# Designing a minibinder for the helical face around a tryptophan

The surface this binder covers is mostly helical, with an exposed tryptophan, a leucine-rich loop and several charged side chains nearby. It belongs to a ketopantoate reductase C-terminal domain-containing protein from Streptomycetaceae.

The target sequence: MINRDISLRLAAGRGRLVTQLADAAASWGGQVPEDPGITELADLLEAAANGVPARPGDPGPNPRTLLAGAVEDLRAAARLGGLLPAVTLWHLQRAIDQEHTAHQQNTAPARRLGNGR

The starting design, a 70-residue minibinder: QKKKLDLSKKQLEVLSKALGMPIERVEEQVKILQHLSSNPSFRKKRKISKKTVEIIMKEIKEFLKKKLGV

In silico complex, binder last:
């Protein structure tokens, strides 16, 4: 059984990703408690998503949709309750990636439409 | 490669219940894992090692085996 060493590495990875998500939630204006759980972070990012205006005319995912996707991944991770640690890390990483893209898009100027013809 | 994580509809339903996600969303995530497993350029773009992808896939297979008896 090789699971104990892998489980310890996964637990350490989980803690780092939760810390990254806490920093992300704070960057969107959330009041992050000490030692937040995954469900609390999902709630904070959901509140952030609700506060992001829609960007009409954007062909790709907008910041609100990306944050909603991050919330979905966090809620799946929370439902696992530690049952599937590697799958949990996968969902946490997906949430981080989606939030990062949402943050970049939310700070970018709106794209100009057309070419000025 | 498809054959490393080729899941039946029943297996996808078990995952859907465990994750609280619609089966269509679970199927999309399985396809991404299969693509990560078989495509080094995609793994580099997503900054994930082949070993990590294999651990995730093995964990899913073991969970499904326990739930479905195979």
């Amino acid at each position: 059984m090789i699971n104990r060493d892998i489980s310890l590495r996964l637990a350490a990875g989980r803690g780092r990703l939760v810390t990254q998500l806490a920093d992300a939630a704070a960057s969107w204006g959330g009041q992050v408690p000490e030692d937040p759980g995954i469900t609390e972070l999902a709630d904070l990012l959901e509140a952030a998503a609700n506060g992001v205006p829609a960007r009409p005319g954007d062909p790709g995912p907008n910041p609100r949709t990306l944050l909603a996707g991050a919330v979905e991944d966090l809620r799946a991770a929370a439902r696992l309750g530690g049952l599937l640690p590697a799958v949990t890390l996968w969902h946490l990483q997906r949430a981080i990636d989606q939030e990062h893209t949402a943050h970049q898009q939310n700070t970018a100027p709106a794209r100009r439409l057309g070419n000025g013809r | 490669q498809k054959k490393k994580l080729d899941l039946s509809k029943k297996q996808l339903e078990v995952l859907s219940k465990a994750l609280g996600m619609p089966i269509e969303r679970v199927e999309e995530q399985v396809k991404i894992l299969q693509h990560l497993s078989s495509n080094p350029s995609f793994r580099k773009k997503r900054k994930i090692s082949k070993k990590t992808v294999e651990i995730i896939m093995k964990e899913i297979k073991e969970f499904l085996k326990k739930k479905l008896g195979v």

All structures here, and all verdicts on whether a change helps or hurts binding, come from computation rather than measurement.

At the start, the binder's Leu19 and Met21 sit against the target's Ala76 and His91. The binder's second helix faces Glu72, Trp90 and Arg94, and its fourth lies along the stretch from Leu83 to Val87. Each candidate makes a few swaps, always in the binder, and is compared with the current lead, initially this starting design.

## The fourth helix and its neighbours

What happens with I32F, E59N and I60K together? Predicted affinity falls sharply. In the current lead, binder Glu59 hydrogen-bonds to the backbone of the target's Ala86 and Val87, while Ile60 rests on Val87 and Ile32 on Trp90. Asparagine is shorter than glutamate and neutral, and lysine brings charge to a hydrophobic contact. Either could hurt, but the candidate has no reliable modelled pose to show how.

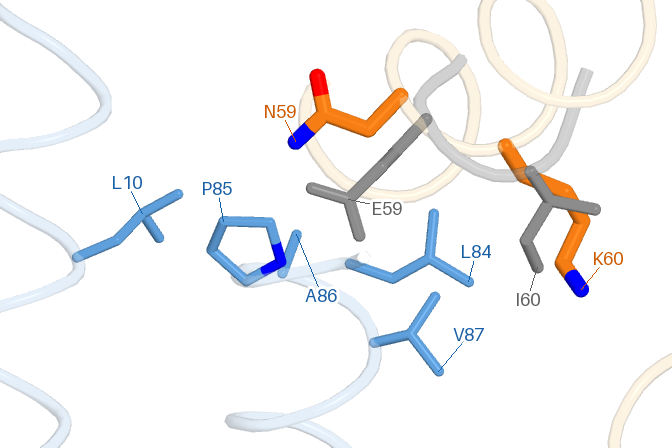
E59N and I60K overlaid on the earlier pose near target Leu84 to Val87, with old side chains gray, new ones orange and target residues blue. The close-ups each come from a single predicted structure, whose polar contacts are dashed; a bond that most other predictions lack is treated as absent in the text.

How do G20Q, I32W and F63Y fare? Predicted binding is much weaker. Binder Gly20 grazes the target's Arg79 from a loop, and Phe63 lies on Leu83 and Leu84. Glutamine may restrict the loop, or a tryptophan at 32 may crowd target Trp90. With the new pose uncertain, no single swap can be blamed.

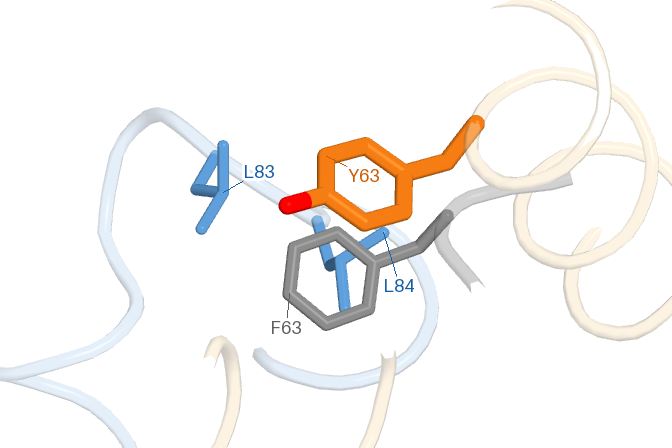
F63Y beside the target's Leu83 and Leu84.

What about A18V, E59W and I60V? They are predicted to destabilize the complex severely. Binder Ala18 only brushes the target's Arg79 and Leu80. Tryptophan at 59 cannot accept hydrogen bonds as glutamate does, and valine at 60 has less reach toward target Val87. These are plausible costs, though the new contacts are unresolved.

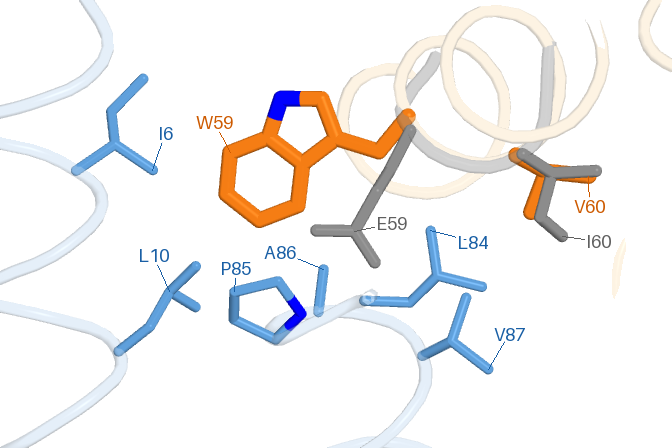
E59W and I60V superimposed on the earlier pose, with target Ile6, Leu10 and Leu84 to Val87.

Where do L36A, I55L and E59Q take the design? Predicted affinity drops steeply, and the binder's placement becomes doubtful. Alanine shortens binder Leu36, which touches the target's Trp90, while Ile55 has only a glancing contact with Ala86. Glutamine keeps the shape of Glu59 without its charge. That may matter because Ala86 and Val87 begin a target helix, where free backbone NH groups suit a negative partner.

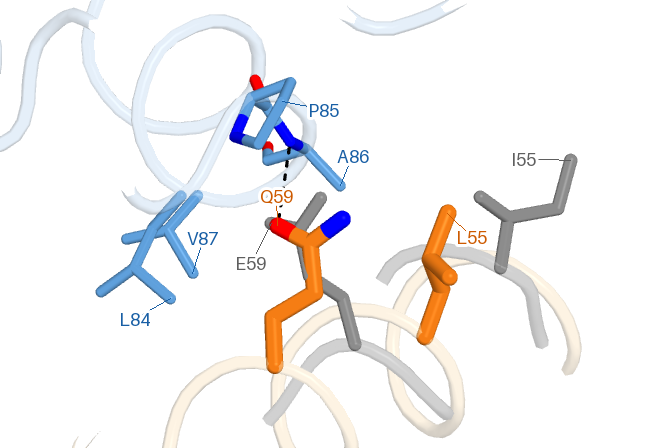
E59Q and I55L next to the target's Leu84 to Val87.

## The charged edge and the Trp90 patch

What comes of pairing A18I with R25E? The pair is expected to reduce affinity. Binder Arg25 forms a salt bridge with the target's Glu72, although it also sits near the like-charged Arg94. Glutamate would turn that bridge into a repulsion, and isoleucine adds bulk near target Leu80. Both explanations are inferences, since no dependable pose emerges.

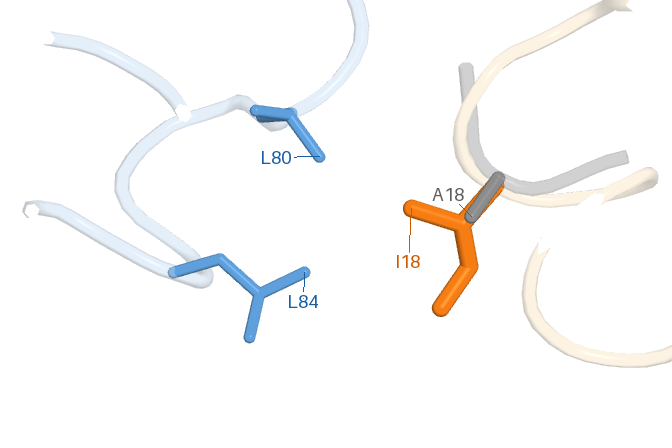
A18I with the target's Leu80 and Leu84.

How does the complex respond to Q29H, E59K and F63R? Its predicted binding weakens greatly. Binder Gln29 lies against the target's Arg94 in the current lead, and the candidate's own contacts are unclear. Lysine at 59 would aim positive charge at the start of a target helix, and arginine at 63 would put more beside two leucines. Neither looks like a good match.

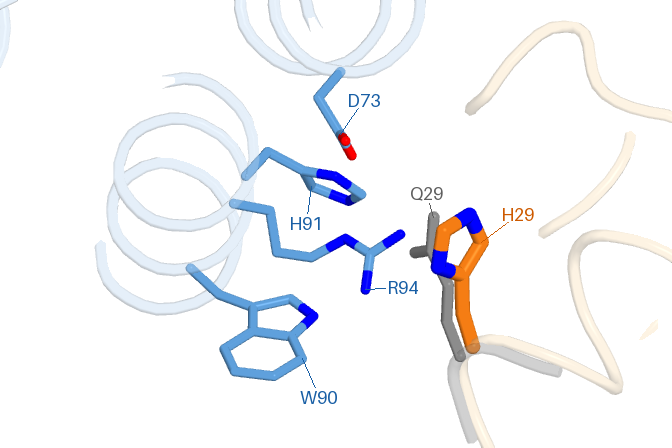
Q29H placed on the earlier pose among target Asp73, Trp90, His91 and Arg94.

And the combination of I32V and K58R? Predicted affinity falls, with no trustworthy pose. Valine removes a carbon from binder Ile32, perhaps loosening its fit against the target's Trp90. Binder Lys58 has no steady partner on the target, so the contacts say little about what arginine does there.

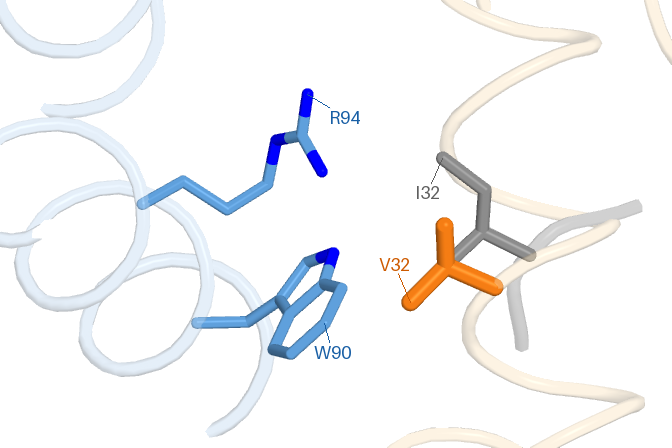
I32V near the target's Trp90 and Arg94.

## Around Arg79 and the leucine loop

What do K17E, R46K and F63Y do together? Predicted affinity rises. Binder Lys17 has no lasting target contact, whereas Glu17 makes a backbone hydrogen bond to the target's Arg79, and its negative charge may suit that neighbour better. Tyr63 keeps an aromatic ring on target Leu83 and Leu84, and position 46 stays clear of the target.

The credit cannot be divided, but F63Y, also part of an earlier losing candidate, is evidently tolerable in this company. All three swaps carry forward in what is now the current lead.

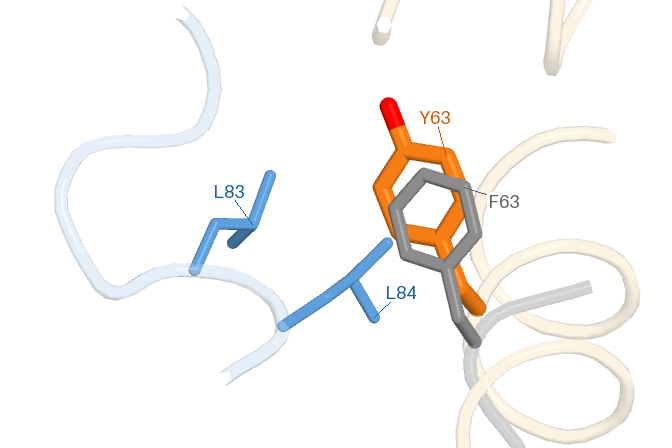
F63Y against the target's Leu83 and Leu84.

What follows from E17D, L19N and I60S? They are expected to reduce affinity drastically. Binder Leu19 nestles against the target's Leu80 and His91, and Ile60 against Val87. Making both polar probably gives up hydrophobic packing in two places, while aspartate keeps the charge at 17 on a shorter arm. The resulting pose is too uncertain to check this.

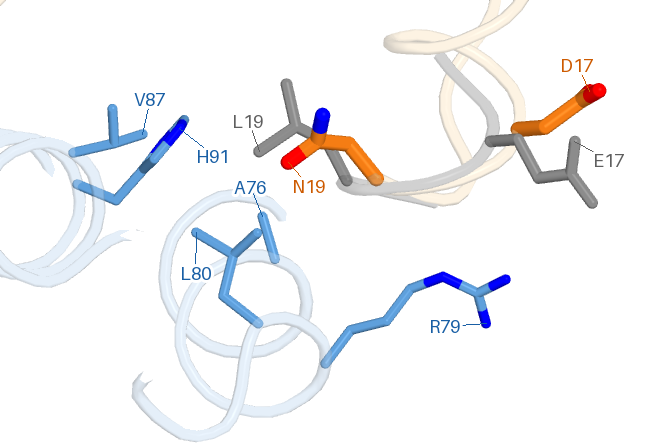
L19N and E17D overlaid on the earlier pose, with target Ala76, Arg79, Leu80, Val87 and His91.

How does a candidate with G20D, K58R and Y63F compare? Predicted binding is far weaker, and the binder cannot be placed reliably. Phenylalanine already sits on the target's leucines in the starting design, so its return seems an unlikely sole cause. Binder Lys58 just skims target Met1. Both candidates that replace Gly20 lose heavily, hinting that this loop relies on glycine's flexibility.

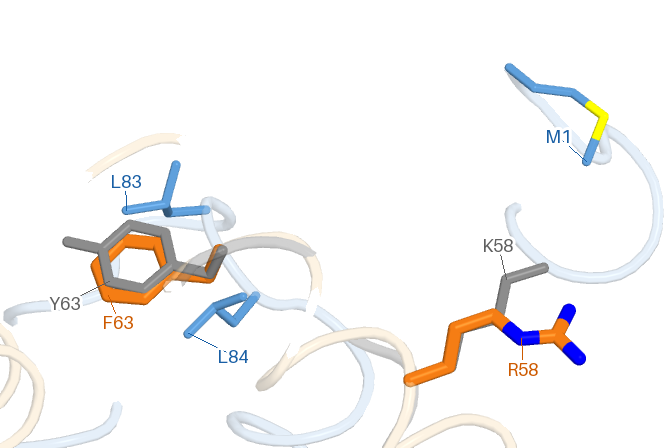
Y63F and K58R mapped onto the earlier pose near target Met1, Leu83 and Leu84.

What is the effect of R25H, Q29G and Y63I? They are predicted to destabilize the complex greatly. Histidine, short and mostly neutral, is unlikely to keep the binder's salt bridge to target Glu72. Glycine removes the side chain that now touches Trp90 and may loosen the binder's helix, while isoleucine takes the ring off Leu83 and Leu84. No clear pose separates these possibilities.

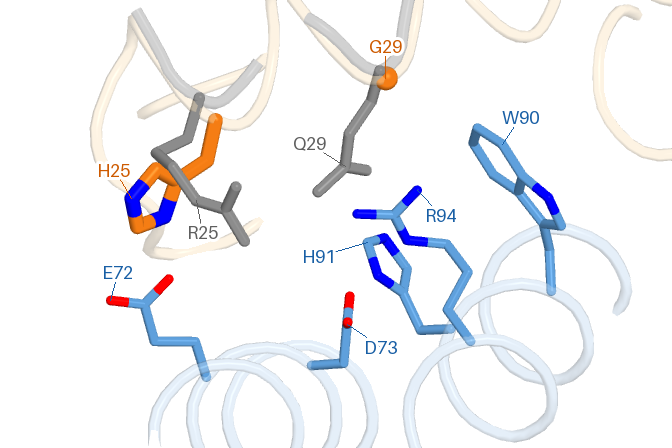
R25H and Q29G set on the earlier pose, with target Glu72, Asp73, Trp90, His91 and Arg94.

What if the swaps are E17M, L36A and E59L? Predicted affinity plunges, leaving the new contacts unknown. Binder Leu36 only grazes the target's Trp90 in the current lead, and methionine at 17 drops the negative charge near Arg79. Leucine at 59 could still lie against target Leu84, but its side chain cannot hydrogen-bond to Ala86 and Val87.

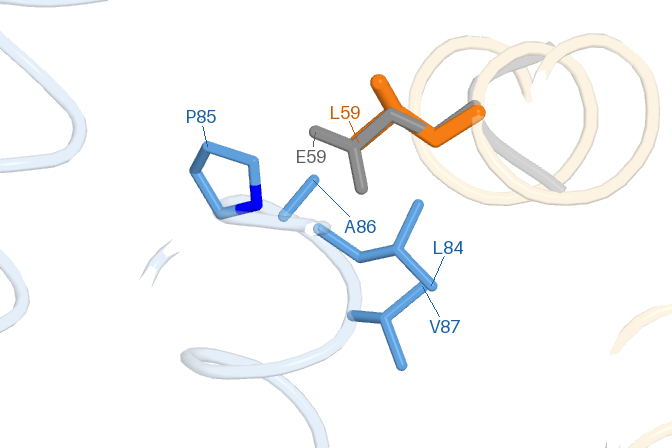
E59L superimposed on the earlier pose beside target Leu84 to Val87.

## The second and fourth helices together

How do Q29M, L33Q and I56M play out? Predicted binding is weaker. All three binder positions still touch the target's Trp90, and Met56 reaches Val87 as well as Ala86. Binder Lys51 also gains a contact with target Ile6, and Ile55 with Ala86. Extra contacts need not mean a better fit: polar Gln33 may be a poorer partner for the tryptophan ring than leucine, though no candidate tests it alone.

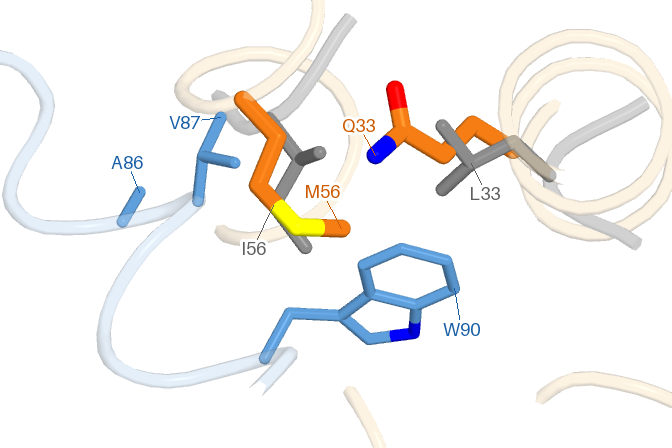
I56M and L33Q around the target's Ala86, Val87 and Trp90.

Where does E59V with Y63M land? The pair is expected to reduce affinity substantially. Valine cannot make the side-chain hydrogen bonds of binder Glu59, and methionine replaces a flat ring with a flexible chain at the target's Leu83 and Leu84. The pose is uncertain, but hydrophobic character alone does not seem enough for this patch.

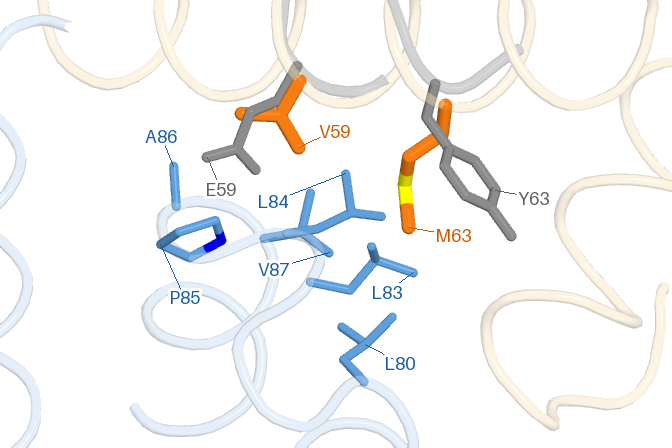
E59V and Y63M laid over the earlier pose, with target Leu80 and Leu83 to Val87.

What difference do I23V and T52Q make? They are predicted to stabilize the complex. Neither binder position touches the target consistently, before or after, although binder Leu36 settles back onto target Trp90. A small adjustment of the binder's helices might be responsible, but the contacts offer no direct explanation. Both swaps join the current lead.

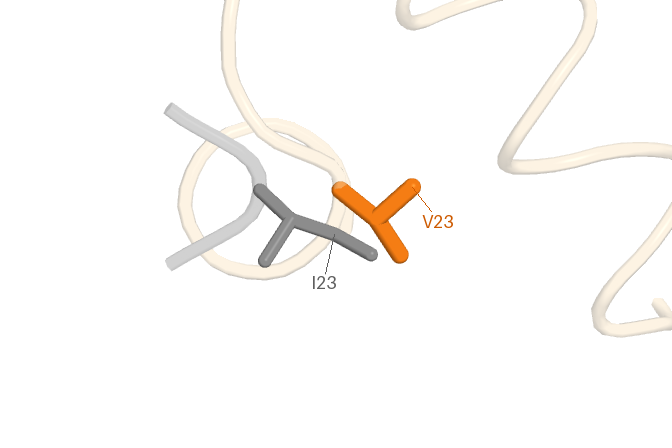
I23V, with no target residue close enough to be drawn.

## Between Glu72 and the target's N terminus

What happens when A18R, R25F and I48V are combined? Predicted affinity falls a long way, and no convincing pose remains. Phenylalanine at binder position 25 cannot form the salt bridge with the target's Glu72, and arginine at 18 would bring positive charge close to target Arg79. Binder Ile48, in a loop, has only a faint contact with Trp90 to lose.

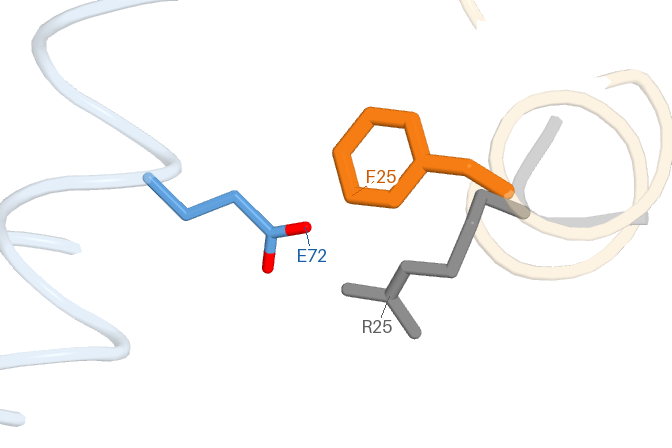
R25F overlaid on the earlier pose next to target Glu72.

How does the design respond to R25K, Q29L and K51L? Predicted binding is stronger. Binder Lys25 keeps the salt bridge with the target's Glu72, and the close approach of like charges at Arg94 disappears. Leu29 gives up glutamine's hydrogen bond to Arg94 and lies against both that residue and Trp90. Position 51 has no steady contact either way, while binder Lys58 now rests on target Met1.

Less repulsion and better nonpolar packing could both contribute, though no swap is isolated. All three pass into the current lead.

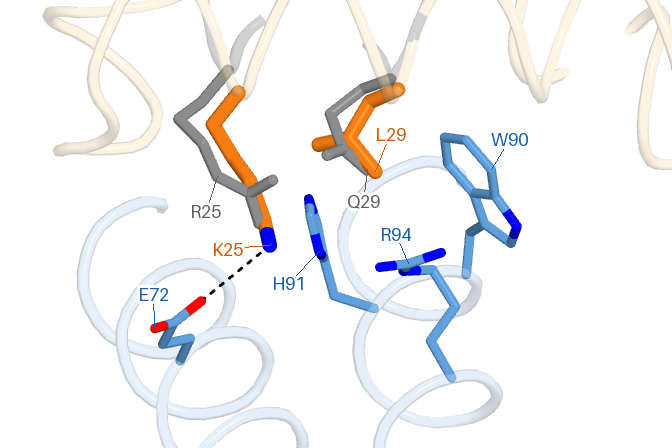
Q29L and R25K with the target's Glu72, Trp90, His91 and Arg94.

What do K25Y, I55T and I56Y bring? Predicted binding is much weaker. Tyrosine at binder position 25 removes the charge that pairs with target Glu72. Threonine makes the contact between Ile55 and target Ile6 more polar, and tyrosine at 56 may be too bulky beside Ala86 and Trp90. These readings are tentative because the candidate has no settled pose.

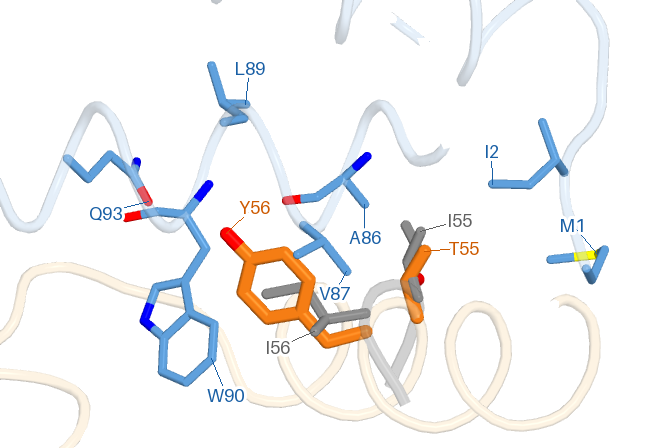
I56Y and I55T placed on the earlier pose near target Met1, Ile2, Ala86, Val87, Trp90 and Gln93.

What about K25Y alongside K58V and E59M? This set is predicted to destabilize the complex severely, and its pose is again doubtful. The binder loses the side chains behind both the salt bridge to target Glu72 and the hydrogen bonds to Ala86 and Val87. Valine at 58 may also be too short to reach target Met1.

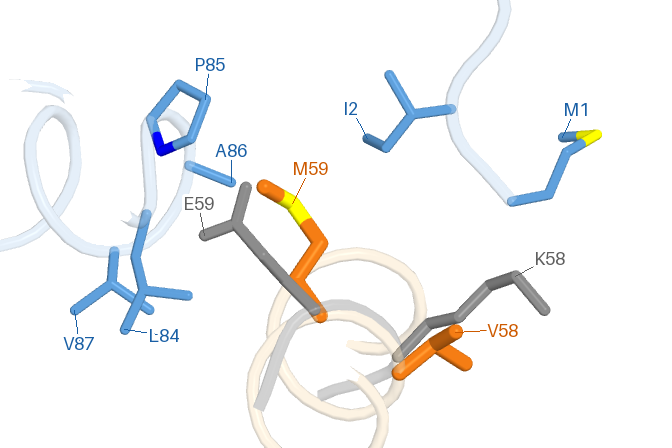
E59M and K58V superimposed on the earlier pose, with target Met1, Ile2 and Leu84 to Val87.

## The whole interface

The best design overall carries K17E, I23V, R25K, Q29L, R46K, K51L, T52Q and F63Y. Its predicted binding is far stronger than the starting design's, and its interface is modelled with confidence.

Its sequence: QKKKLDLSKKQLEVLSEALGMPVEKVEELVKILQHLSSNPSFRKKKKISKLQVEIIMKEIKEYLKKKLGV

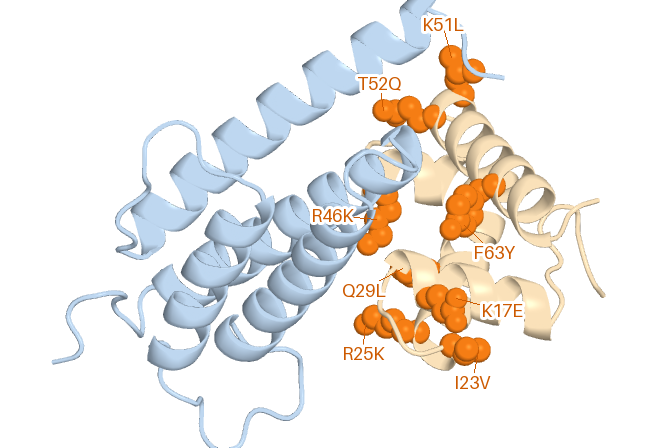
The final complex, with the target pale blue, the binder pale orange and side chains that differ from the start as orange spheres.

Because swaps always come in groups, the lessons rest on recurring patterns. The predictions favor aliphatic side chains around the target's Trp90, supplied by binder Leu29, Leu33, Leu36 and Ile56, and they favor keeping Ile32 in the same helix as those leucines. Binder Leu19 covers target Ala76, Leu80 and His91, with Met21 also on His91. Ile60 meets Val87, Ile55 meets Ile6, and an aromatic ring at 63, here tyrosine, lies on Leu83 and Leu84.

Among polar contacts, the predictions favor glutamate at binder position 59 for the backbone of target Ala86 and Val87: every candidate that replaces it has much weaker predicted binding. Position 25 does best with a positive charge for target Glu72, with lysine avoiding the close approach to Arg94, and Glu17 suits the neighbourhood of Arg79.

The changes to avoid, by these predictions, are losing the charge at binder positions 25 or 59, making 19, 33 or 60 polar, removing the ring at 63, and enlarging Ala18 or Gly20.